# Two Helices on a NUDIX Domain: What Does Each Side Chain Do?

What does a binder meet when it settles on this protein? The target is a NUDIX domain-containing protein from Pseudonocardiaceae, and the surface in question is a patch of beta strands lined with phenylalanine and isoleucine. Beside it lie a loop rich in proline and glycine and a few acidic side chains. The binder is a minibinder of 69 residues that lays two helices across the patch. Everything here is computed, not measured: the structures are models, and each verdict on binding is a prediction taken from a model's own score of the interface.

The target's sequence: MSDGLIGHDQYVLLCRYQGGQHWTLPGGAVTPGDPVERSLLRTLREDFGLSIHDYRFSAAIENIDEKGAKTSHEIHFVFEVDLAQPASEGIRNGRELKWCWWGSIDSLDIRPRSVAEHLRDPEQQQRVWAPWAANADPGTQ

The starting binder's sequence: NRRRRRERRRARRQLARLTSLAGYYDEYYKEVVANANGSPDDEIEILHLKTILRTLEYYKELAIEFLAQ

Co-folded model of the target and the binder:
């Protein structure tokens, strides 16, 4: 799995399946054999309609699910992503994309839990995300 | 100076996590390869594990380089 951690001002970009109850970072499964970064950028562009300016590695996060008869061991590669232009909220490909206030992170049901804990780290919440104007100078970039 | 110390502590935590994950997935990869029978599903799983390992090793090396400064 690869995920985009995308901030703007005091907001973080989250998604959920239409009619769903829990939130996730925008992202998806990594195509086997592709560089993880390439797979993430393709997902963000094609599935979420996002314009990407830059990115940087944030964390590798393990998620272990021991429900039922099987233990599943999943890894999330999280990247901080700077957008080239404002993200449009709404529903795309059955998933809702929304700017959620960082102050609400503790009250949101964000999955997996290990990713939610990463977002609740004060260092993540103390980041200063650049204004759109600084990120939206793509003509020269 | 406190900012640089914080960044180095974060890099050490990140390196420790990446090293642990790389060890786990390396052993898992070896087990999958040893039990593989050449099916398309086995080939996809092997490729997926190689992708994970390559990514873990790359960012582990970056953390090592940062801490060596």
């Amino acid at each position: 799995m690869s995920d985009g951690l995308i901030g703007h001002d005091q907001y973080v970009l989250l998604c959920r399946y239409q009619g769903g109850q829990h939130w996730t970072l925008p992202g998806g499964a990594v195509t086997p054999g592709d560089p993880v970064e390439r797979s993430l950028l393709r997902t963000l562009r094609e599935d979420f309609g996002l314009s990407i300016h830059d990115y940087r590695f944030s964390a590798a996060i393990e998620n272990i699910d021991e429900k039922g008869a099987k233990t599943s061991h999943e890894i999330h590669f999280v990247f901080e992503v700077d957008l080239a232009q404002p993200a449009s909220e709404g529903i795309r490909n059955g998933r809702e994309l929304k700017w959620c206030w960082w102050g609400s992170i503790d009250s949101l049901d964000i999955r997996p839990r290990s990713v939610a804990e990463h977002l609740r780290d004060p260092e993540q919440q103390q980041r200063v995300w650049a204004p759109w104007a600084a990120n939206a100078d793509p003509g020269t970039q | 100076n406190r900012r640089r110390r914080r960044e180095r502590r974060r890099a050490r935590r990140q390196l420790a996590r990446l090293t642990s994950l790389a060890g786990y997935y390396d052993e898992y990869y070896k087990e999958v390869v040893a039990n593989a029978n050449g099916s398309p599903d086995d080939e996809i799983e092997i490729l997926h594990l190689k992708t994970i390992l390559r990514t873990l090793e790359y960012y582990k090396e970056l953390a090592i380089e940062f801490l060596a400064q």

Where do the helices sit? The binder's first helix runs past the target's Phe57, Ser58 and Ala60, with its arginines near the target's Glu123 and its tyrosines near His73 and Ile75. The second helix covers the target's Pro32, Gly33, Val36, Ile75 and Phe77, and ends with the binder's Tyr59 beside the target's Glu37. In each round, substitutions are made in the best design so far, the parent, and are kept only if the prediction improves.

## 1. Q14H and T55K

Take one residue from each helix. The binder's Gln14 lies against the target's Phe57 and hydrogen-bonds to the backbone of Ser58, while its Thr55 nestles against the target's Val36 and Phe77. Do Q14H and T55K together leave binding intact?

No, the pair is predicted to impair it severely. The model no longer places the binder with confidence, so there are no new contacts to read. One likely contributor is Lys55, which would bring a positive charge to a nonpolar spot, but the round cannot separate the two changes. The parent stays as it was.

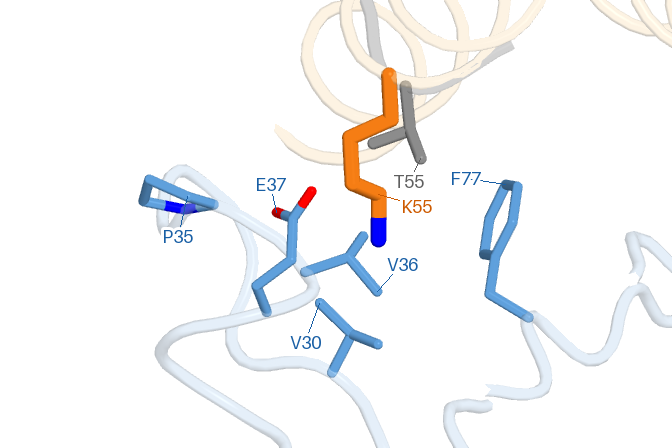
Close-up of T55K laid onto the earlier design's pose, with the old side chain in gray, the new one in orange and the target's Val30, Pro35, Val36, Glu37 and Phe77 in blue. In every panel, a dashed line is a polar contact in that particular model; the discussion ignores those that don't recur across predictions.

## 2. R17N

The binder's Arg17, on the first helix, only grazes the target's Ala60 and Ile61. Does replacing it with a shorter, uncharged side chain, R17N, make this a weaker binder of the target?

No, a stronger one, by the model's estimate. Asn17 now hydrogen-bonds to the backbone of the target's Ala60. Nearby, the binder's Arg10 and Gln14 both gain hydrogen bonds to the backbone of Phe57, although Arg10 also comes close to the target's Arg56, a like charge. The binder's Tyr25 gives up its bond to the backbone of His73. The gain probably comes from a compact polar group finding a polar partner. R17N is carried forward into the new parent.

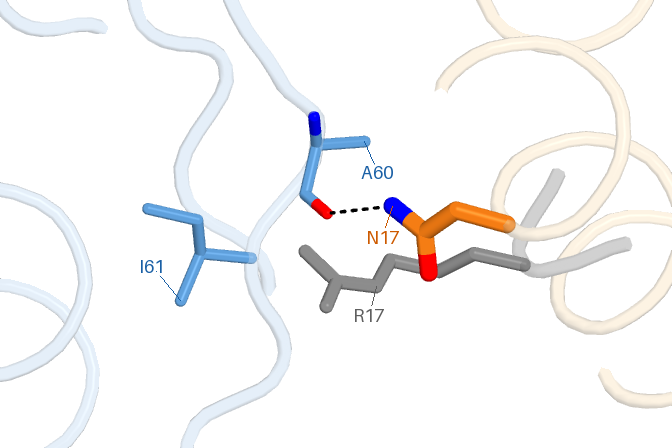
Close-up of R17N with the target's Ala60 and Ile61.

## 3. R6Q and L18F

In the new parent, the binder's Arg6 has no lasting contact with the target, while its Leu18 rests on the target's Phe57. Does the variant with R6Q and L18F bind the target less well than the parent?

Yes, far less well, according to the prediction. Again the model finds no placement it trusts, so the new contacts are unknown. Phe18 is bulkier than leucine and may not fit the same space, but that is a guess, and R6Q came along with it. Neither substitution is kept.

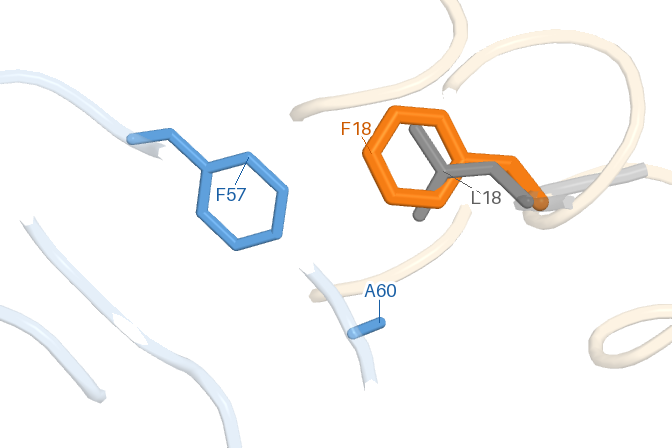
Close-up of L18F with the target's Phe57 and Ala60.

## 4. I52L

Now a very quiet change. The binder's Ile52, on the second helix, sits against the target's Ile75 and Phe77. Leucine has the same atoms in a different arrangement. Does I52L leave binding intact?

No, it is predicted to impair it, though not drastically. Yet Leu52 touches the same two target residues, Ile75 and Phe77, so the contacts do not explain the loss. Perhaps the shape of the side chain matters here as well as its greasiness. Isoleucine stays.

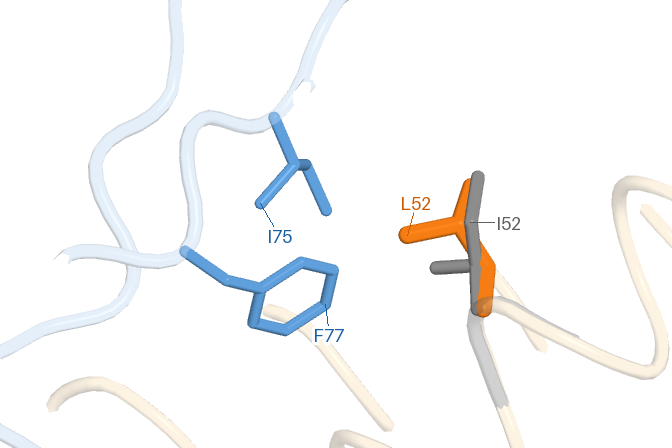
Close-up of I52L with the target's Ile75 and Phe77.

## 5. E7Y and Y59M

The binder's Glu7 forms a salt bridge with the target's Arg56. Its Tyr59 does two jobs, hydrogen-bonding to the target's Glu37 and lying against Phe57 and Phe79. Do E7Y and Y59M together make this binder a weaker binder of the target?

Yes, much weaker, the model predicts. Met59 still covers the target's Phe57 and Phe79 but has no bond to Glu37, and Tyr7 finds no steady partner. The binder's Tyr25 and Tyr28 gain contact with the target's His73, while Tyr24 loses its bond there. Leu47 and Thr51 let go of the target's Gly33. Losing two polar links probably hurts, though which loss matters more remains open. The parent is unchanged.

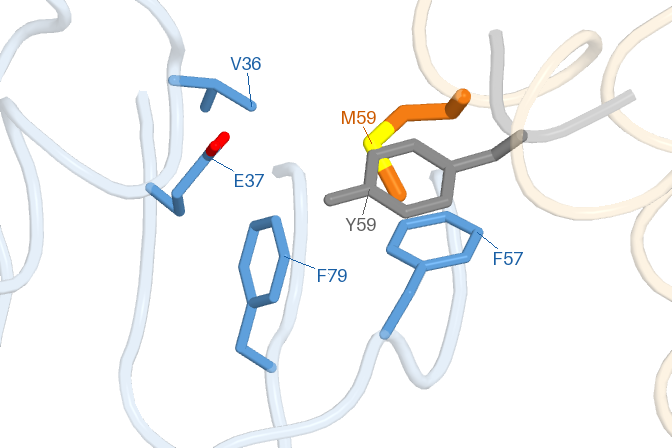
Close-up of Y59M with the target's Val36, Glu37, Phe57 and Phe79.

## 6. Y59D

Position 59 can also be tested alone. In the parent, the binder's Tyr59 still bonds to the target's Glu37 and covers Phe57 and Phe79. Does the Y59D variant bind the target less well than the parent?

Yes, and the predicted drop is large. No trustworthy placement emerges. The likely reason is charge: aspartate is negative, like the target's Glu37, and it offers no ring to the phenylalanines. Tyrosine stays.

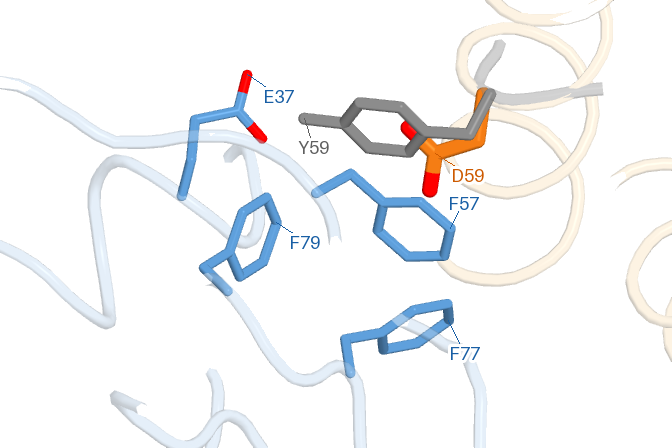
Close-up of Y59D laid onto the earlier design's pose, with the target's Glu37, Phe57, Phe77 and Phe79.

## 7. T55L

What about a greasy side chain at position 55? The binder's Thr55 faces the target's Val36 and Phe77, both nonpolar, so leucine looks like a natural partner. Does T55L leave binding intact?

No, it is predicted to impair binding badly. Leu55 does touch Val36 and Phe77, just as threonine did. Elsewhere, the binder's Leu47 loses the target's Gly33 and Thr51 loses its hydrogen bond to that glycine's backbone, while Tyr25 and Tyr28 move onto His73. Leucine is larger than threonine, so crowding is a fair inference. The parent keeps Thr55.

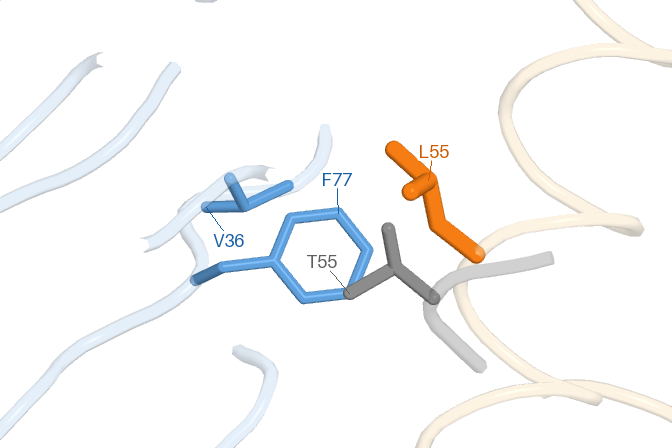
Close-up of T55L with the target's Val36 and Phe77.

## 8. R9L

The binder's Arg9 hovers near the target's Glu123 with only the slightest contact. Opposite charges ought to attract. Does R9L, which removes the positive charge, make this a weaker binder of the target?

No, predicted binding is about unchanged. Leu9 has no steady contact with the target at all. An arginine that was hardly engaged probably had little to lose. With no gain to justify it, the substitution is not carried forward.

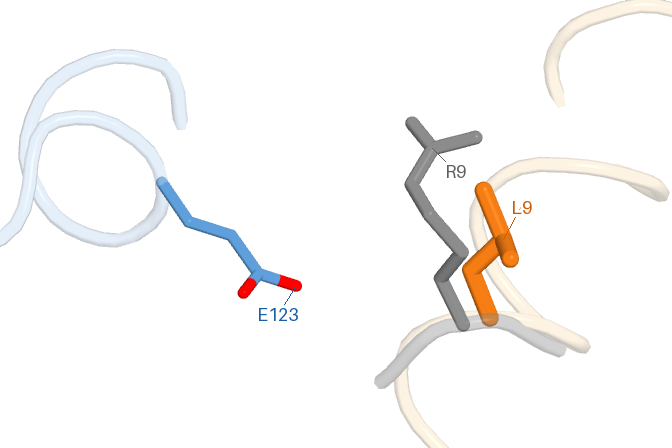
Close-up of R9L with the target's Glu123.

## 9. Y25R

The binder's Tyr25 lies on the target's Ile75. Swap that ring for a long, charged chain: does the Y25R variant bind the target less well than the parent?

No, about as well, in the model's view. Arg25 keeps its hold on Ile75, reaches His73 too, and hydrogen-bonds to the backbone of that histidine. Meanwhile the binder's Ile52 loses its contact with the target's Ile75. A gain and a loss may simply offset each other. The parent retains Tyr25.

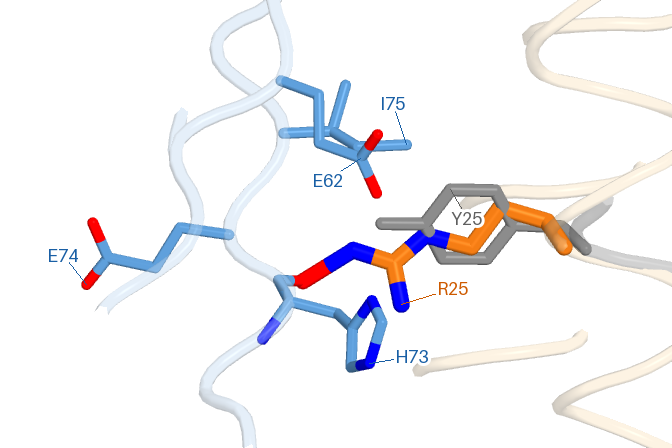
Close-up of Y25R with the target's Glu62, His73, Glu74 and Ile75.

## 10. I52A and R54K

Back to position 52, this time with most of the side chain removed. The binder's Ile52 covers the target's Ile75 and Phe77, and its Arg54 just brushes Gly33. Do I52A and R54K together leave binding intact?

Yes, essentially untouched, the prediction says. Ala52 touches only the target's Phe77, and Lys54 has no steady contact. The binder's Tyr25 picks up Glu62 and His73, and Tyr28 also reaches His73, which may make up for the lost surface. Since the two changes came together, neither can be judged alone. Neither is kept.

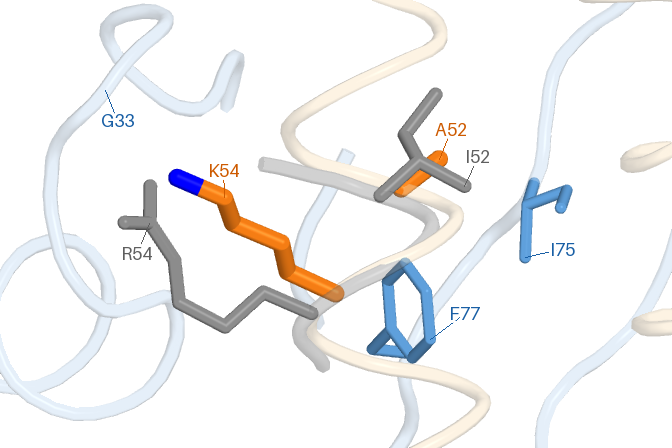
Close-up of I52A and R54K with the target's Gly33, Ile75 and Phe77.

## 11. L47Y

The binder's Leu47 sits on the loop, against the target's Pro32 and Gly33. Tyrosine could cover proline and add a polar group. Does L47Y make this binder a weaker binder of the target?

Yes, weaker, by the model's prediction. Tyr47 does lie against Pro32 and does hydrogen-bond to the backbone of Gly33. But the binder's Thr51 loses its own bond to that backbone, Asn17 loses its bond to Ala60, and Tyr25 comes off Ile75. The larger side chain probably costs more around it than it earns. Leucine remains.

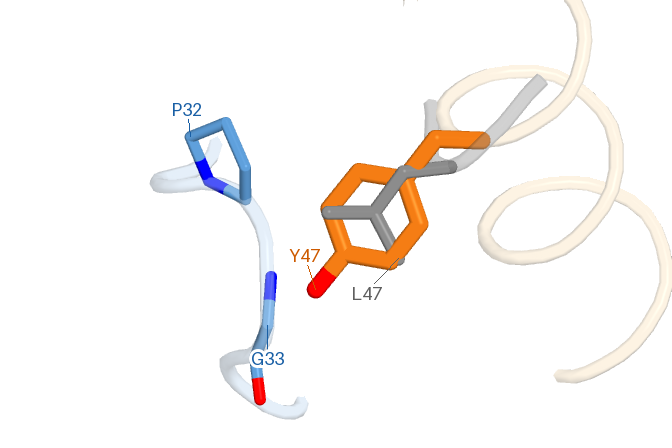
Close-up of L47Y with the target's Pro32 and Gly33.

## 12. L56T

The binder's Leu56 rests on the target's Phe77. Does the L56T variant, smaller and more polar, bind the target less well than the parent?

No, just about as well, as far as the model can tell. Thr56 scarcely meets Phe77, and the binder's Thr51 loses its hydrogen bond to the backbone of Gly33. The contacts alone would suggest a loss, so they do not explain the result. The parent keeps Leu56.

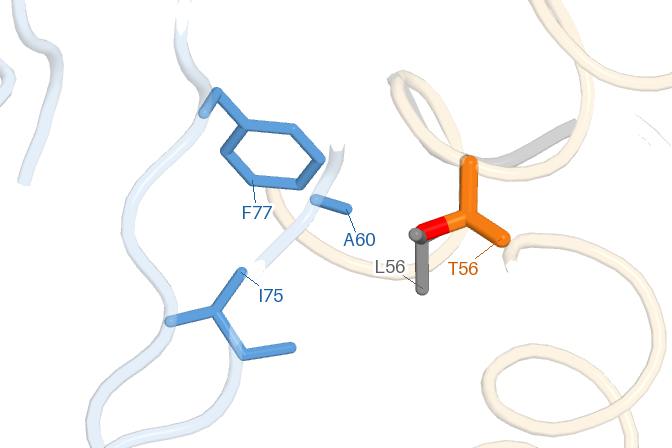
Close-up of L56T with the target's Ala60, Ile75 and Phe77.

## 13. Y24S and R54L

The binder's Tyr24 both hydrogen-bonds to and lies against the target's His73, while Arg54 again only skims Gly33. Do Y24S and R54L together leave binding intact?

Yes, predicted binding is practically the same. Neither Ser24 nor Leu54 has a steady contact with the target. Either the histidine contact is worth little, or one change masks the other, and the contacts cannot say which. The parent stands.

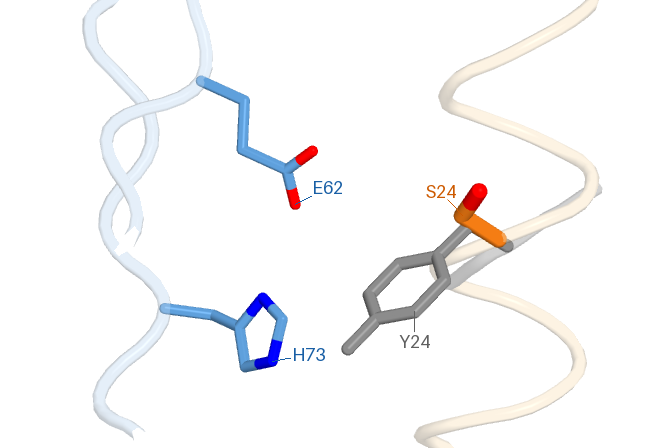
Close-up of Y24S with the target's Glu62 and His73.

## 14. Q14A

Position 14 now gets a test of its own. In the parent, the binder's Gln14 lies on the target's Phe57 and hydrogen-bonds to the backbone of both Phe57 and Ser58. Does Q14A make this a weaker binder of the target?

Yes, far weaker, according to the model. Ala14 touches the target's Trp129 instead, and the binder's Arg10 loses its bond to the backbone of Phe57. Alanine's side chain cannot hydrogen-bond, which is the likeliest reason for the fall. Glutamine stays.

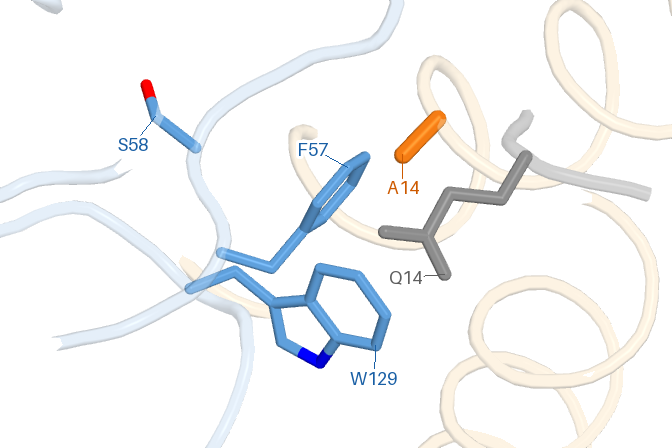
Close-up of Q14A with the target's Phe57, Ser58 and Trp129.

## 15. N17Y

The binder's Asn17 bonds to the backbone of the target's Ala60. Tyrosine can also hydrogen-bond, but it is much bigger. Does the N17Y variant bind the target less well than the parent?

Yes, and by a wide predicted margin. Tyr17 does keep a hydrogen bond to the backbone of Ala60, but the whole binder shifts on the target, and Gln14 loses its bond to the backbone of Phe57. Size is the probable culprit, since the polar contact itself survives. Asparagine stays.

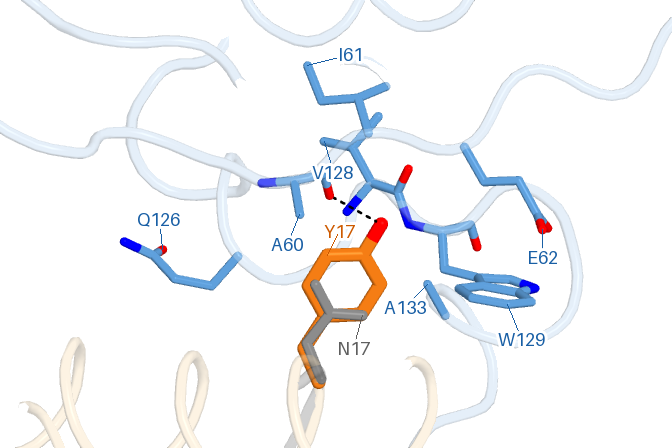
Close-up of N17Y, the old binder laid onto the new pose, with the target's Ala60, Ile61, Glu62, Gln126, Val128, Trp129 and Ala133.

## 16. I44E and H48L

At the start of the second helix, the binder's Ile44 has no steady contact, and its His48 barely meets the target's Pro32. Do I44E and H48L together leave binding intact?

Yes, and they are predicted to improve it. Leu48 now lies firmly against Pro32, which Glu44 just grazes. On the first helix, the binder's Arg10 and Gln14 lose their bonds to the backbone of the target's Phe57, and Arg10 is no longer close to Arg56. A nonpolar side chain against proline is a sensible reason for the gain, but the share due to each substitution is unknown. Both are carried forward into a new parent.

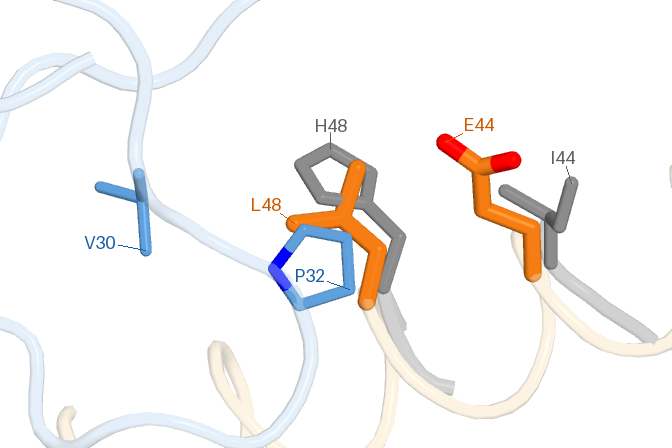
Close-up of H48L and I44E with the target's Val30 and Pro32.

## 17. R10Y

The binder's Arg10 now forms a salt bridge with the target's Glu80, though it also sits near Arg127, a like charge. Does R10Y make this a weaker binder of the target?

No, predicted binding is about unchanged. Tyr10 hydrogen-bonds to the backbone of the target's Ser58 and covers Val128 and Trp129. The binder's Gln14 gives up its own bond to Ser58 and leans on Ala59, while Tyr59 reaches Ala133. New aromatic contacts may balance the lost salt bridge. Arg10 is retained.

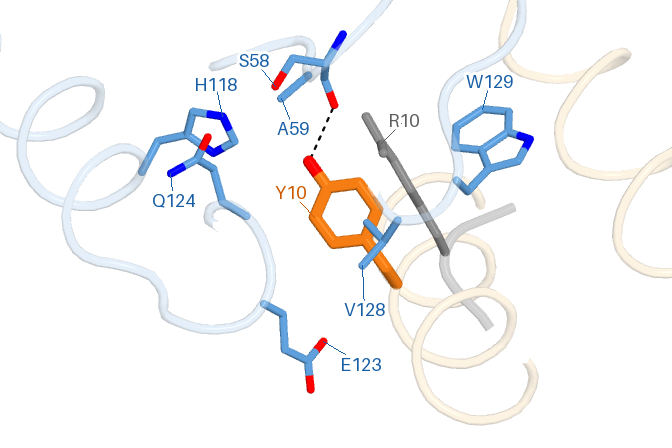
Close-up of R10Y with the target's Ser58, Ala59, His118, Glu123, Gln124, Val128 and Trp129.

## Where does this leave the design?

The best design overall is the parent from round 16, which carries R17N, I44E and H48L. It is predicted to bind far better than the starting binder, and the model is confident of its interface.

The final binder's sequence: NRRRRRERRRARRQLANLTSLAGYYDEYYKEVVANANGSPDDEEEILLLKTILRTLEYYKELAIEFLAQ

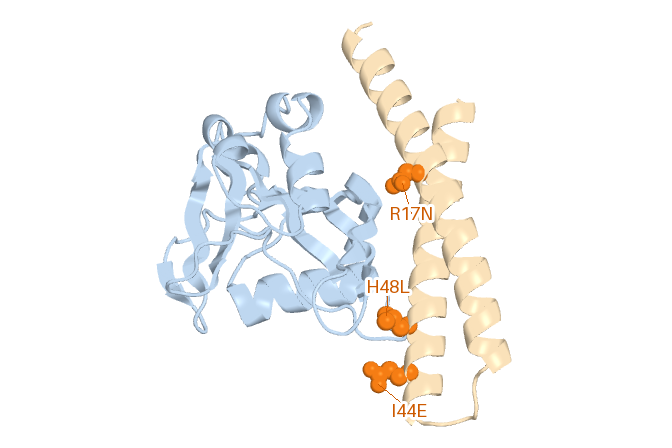
The whole final complex, with the target in pale blue, the binder in pale orange and the side chains that differ from the start as orange spheres.

## What does this target want from a binder?

Which positions carry the interface? The predictions point first to the binder's Gln14, Thr55 and Tyr59. At 14 they favor a side chain that can hydrogen-bond to the strand backbone around the target's Phe57 and Ser58; alanine does badly, as does histidine in a paired test. At 55 they favor something small, since leucine fails alone and lysine fails in company. At 59 they favor tyrosine, which joins an aromatic ring to a polar contact with the target's Glu37. Aspartate there fares very poorly, and so does methionine, though it was tested beside another change.

What suits position 17? A compact, neutral, polar residue: asparagine is predicted to beat both arginine and the bulkier tyrosine. Near the target's Pro32, leucine is favored over tyrosine at 47, and leucine at 48 belongs to an improving pair. Position 52 is less clear, because leucine alone hurts while alanine, paired with R54K, does not.

Where is there freedom? Single changes at 9, 10, 25 and 56 leave the prediction about level, so those positions look tolerant of the substitutions tried. What should a designer avoid? The predictions warn against adding bulk where a small side chain already fits, and against placing a negative charge beside the target's Glu37. They also teach caution: keeping a contact, or even gaining one, does not guarantee a better binder if its neighbors lose theirs.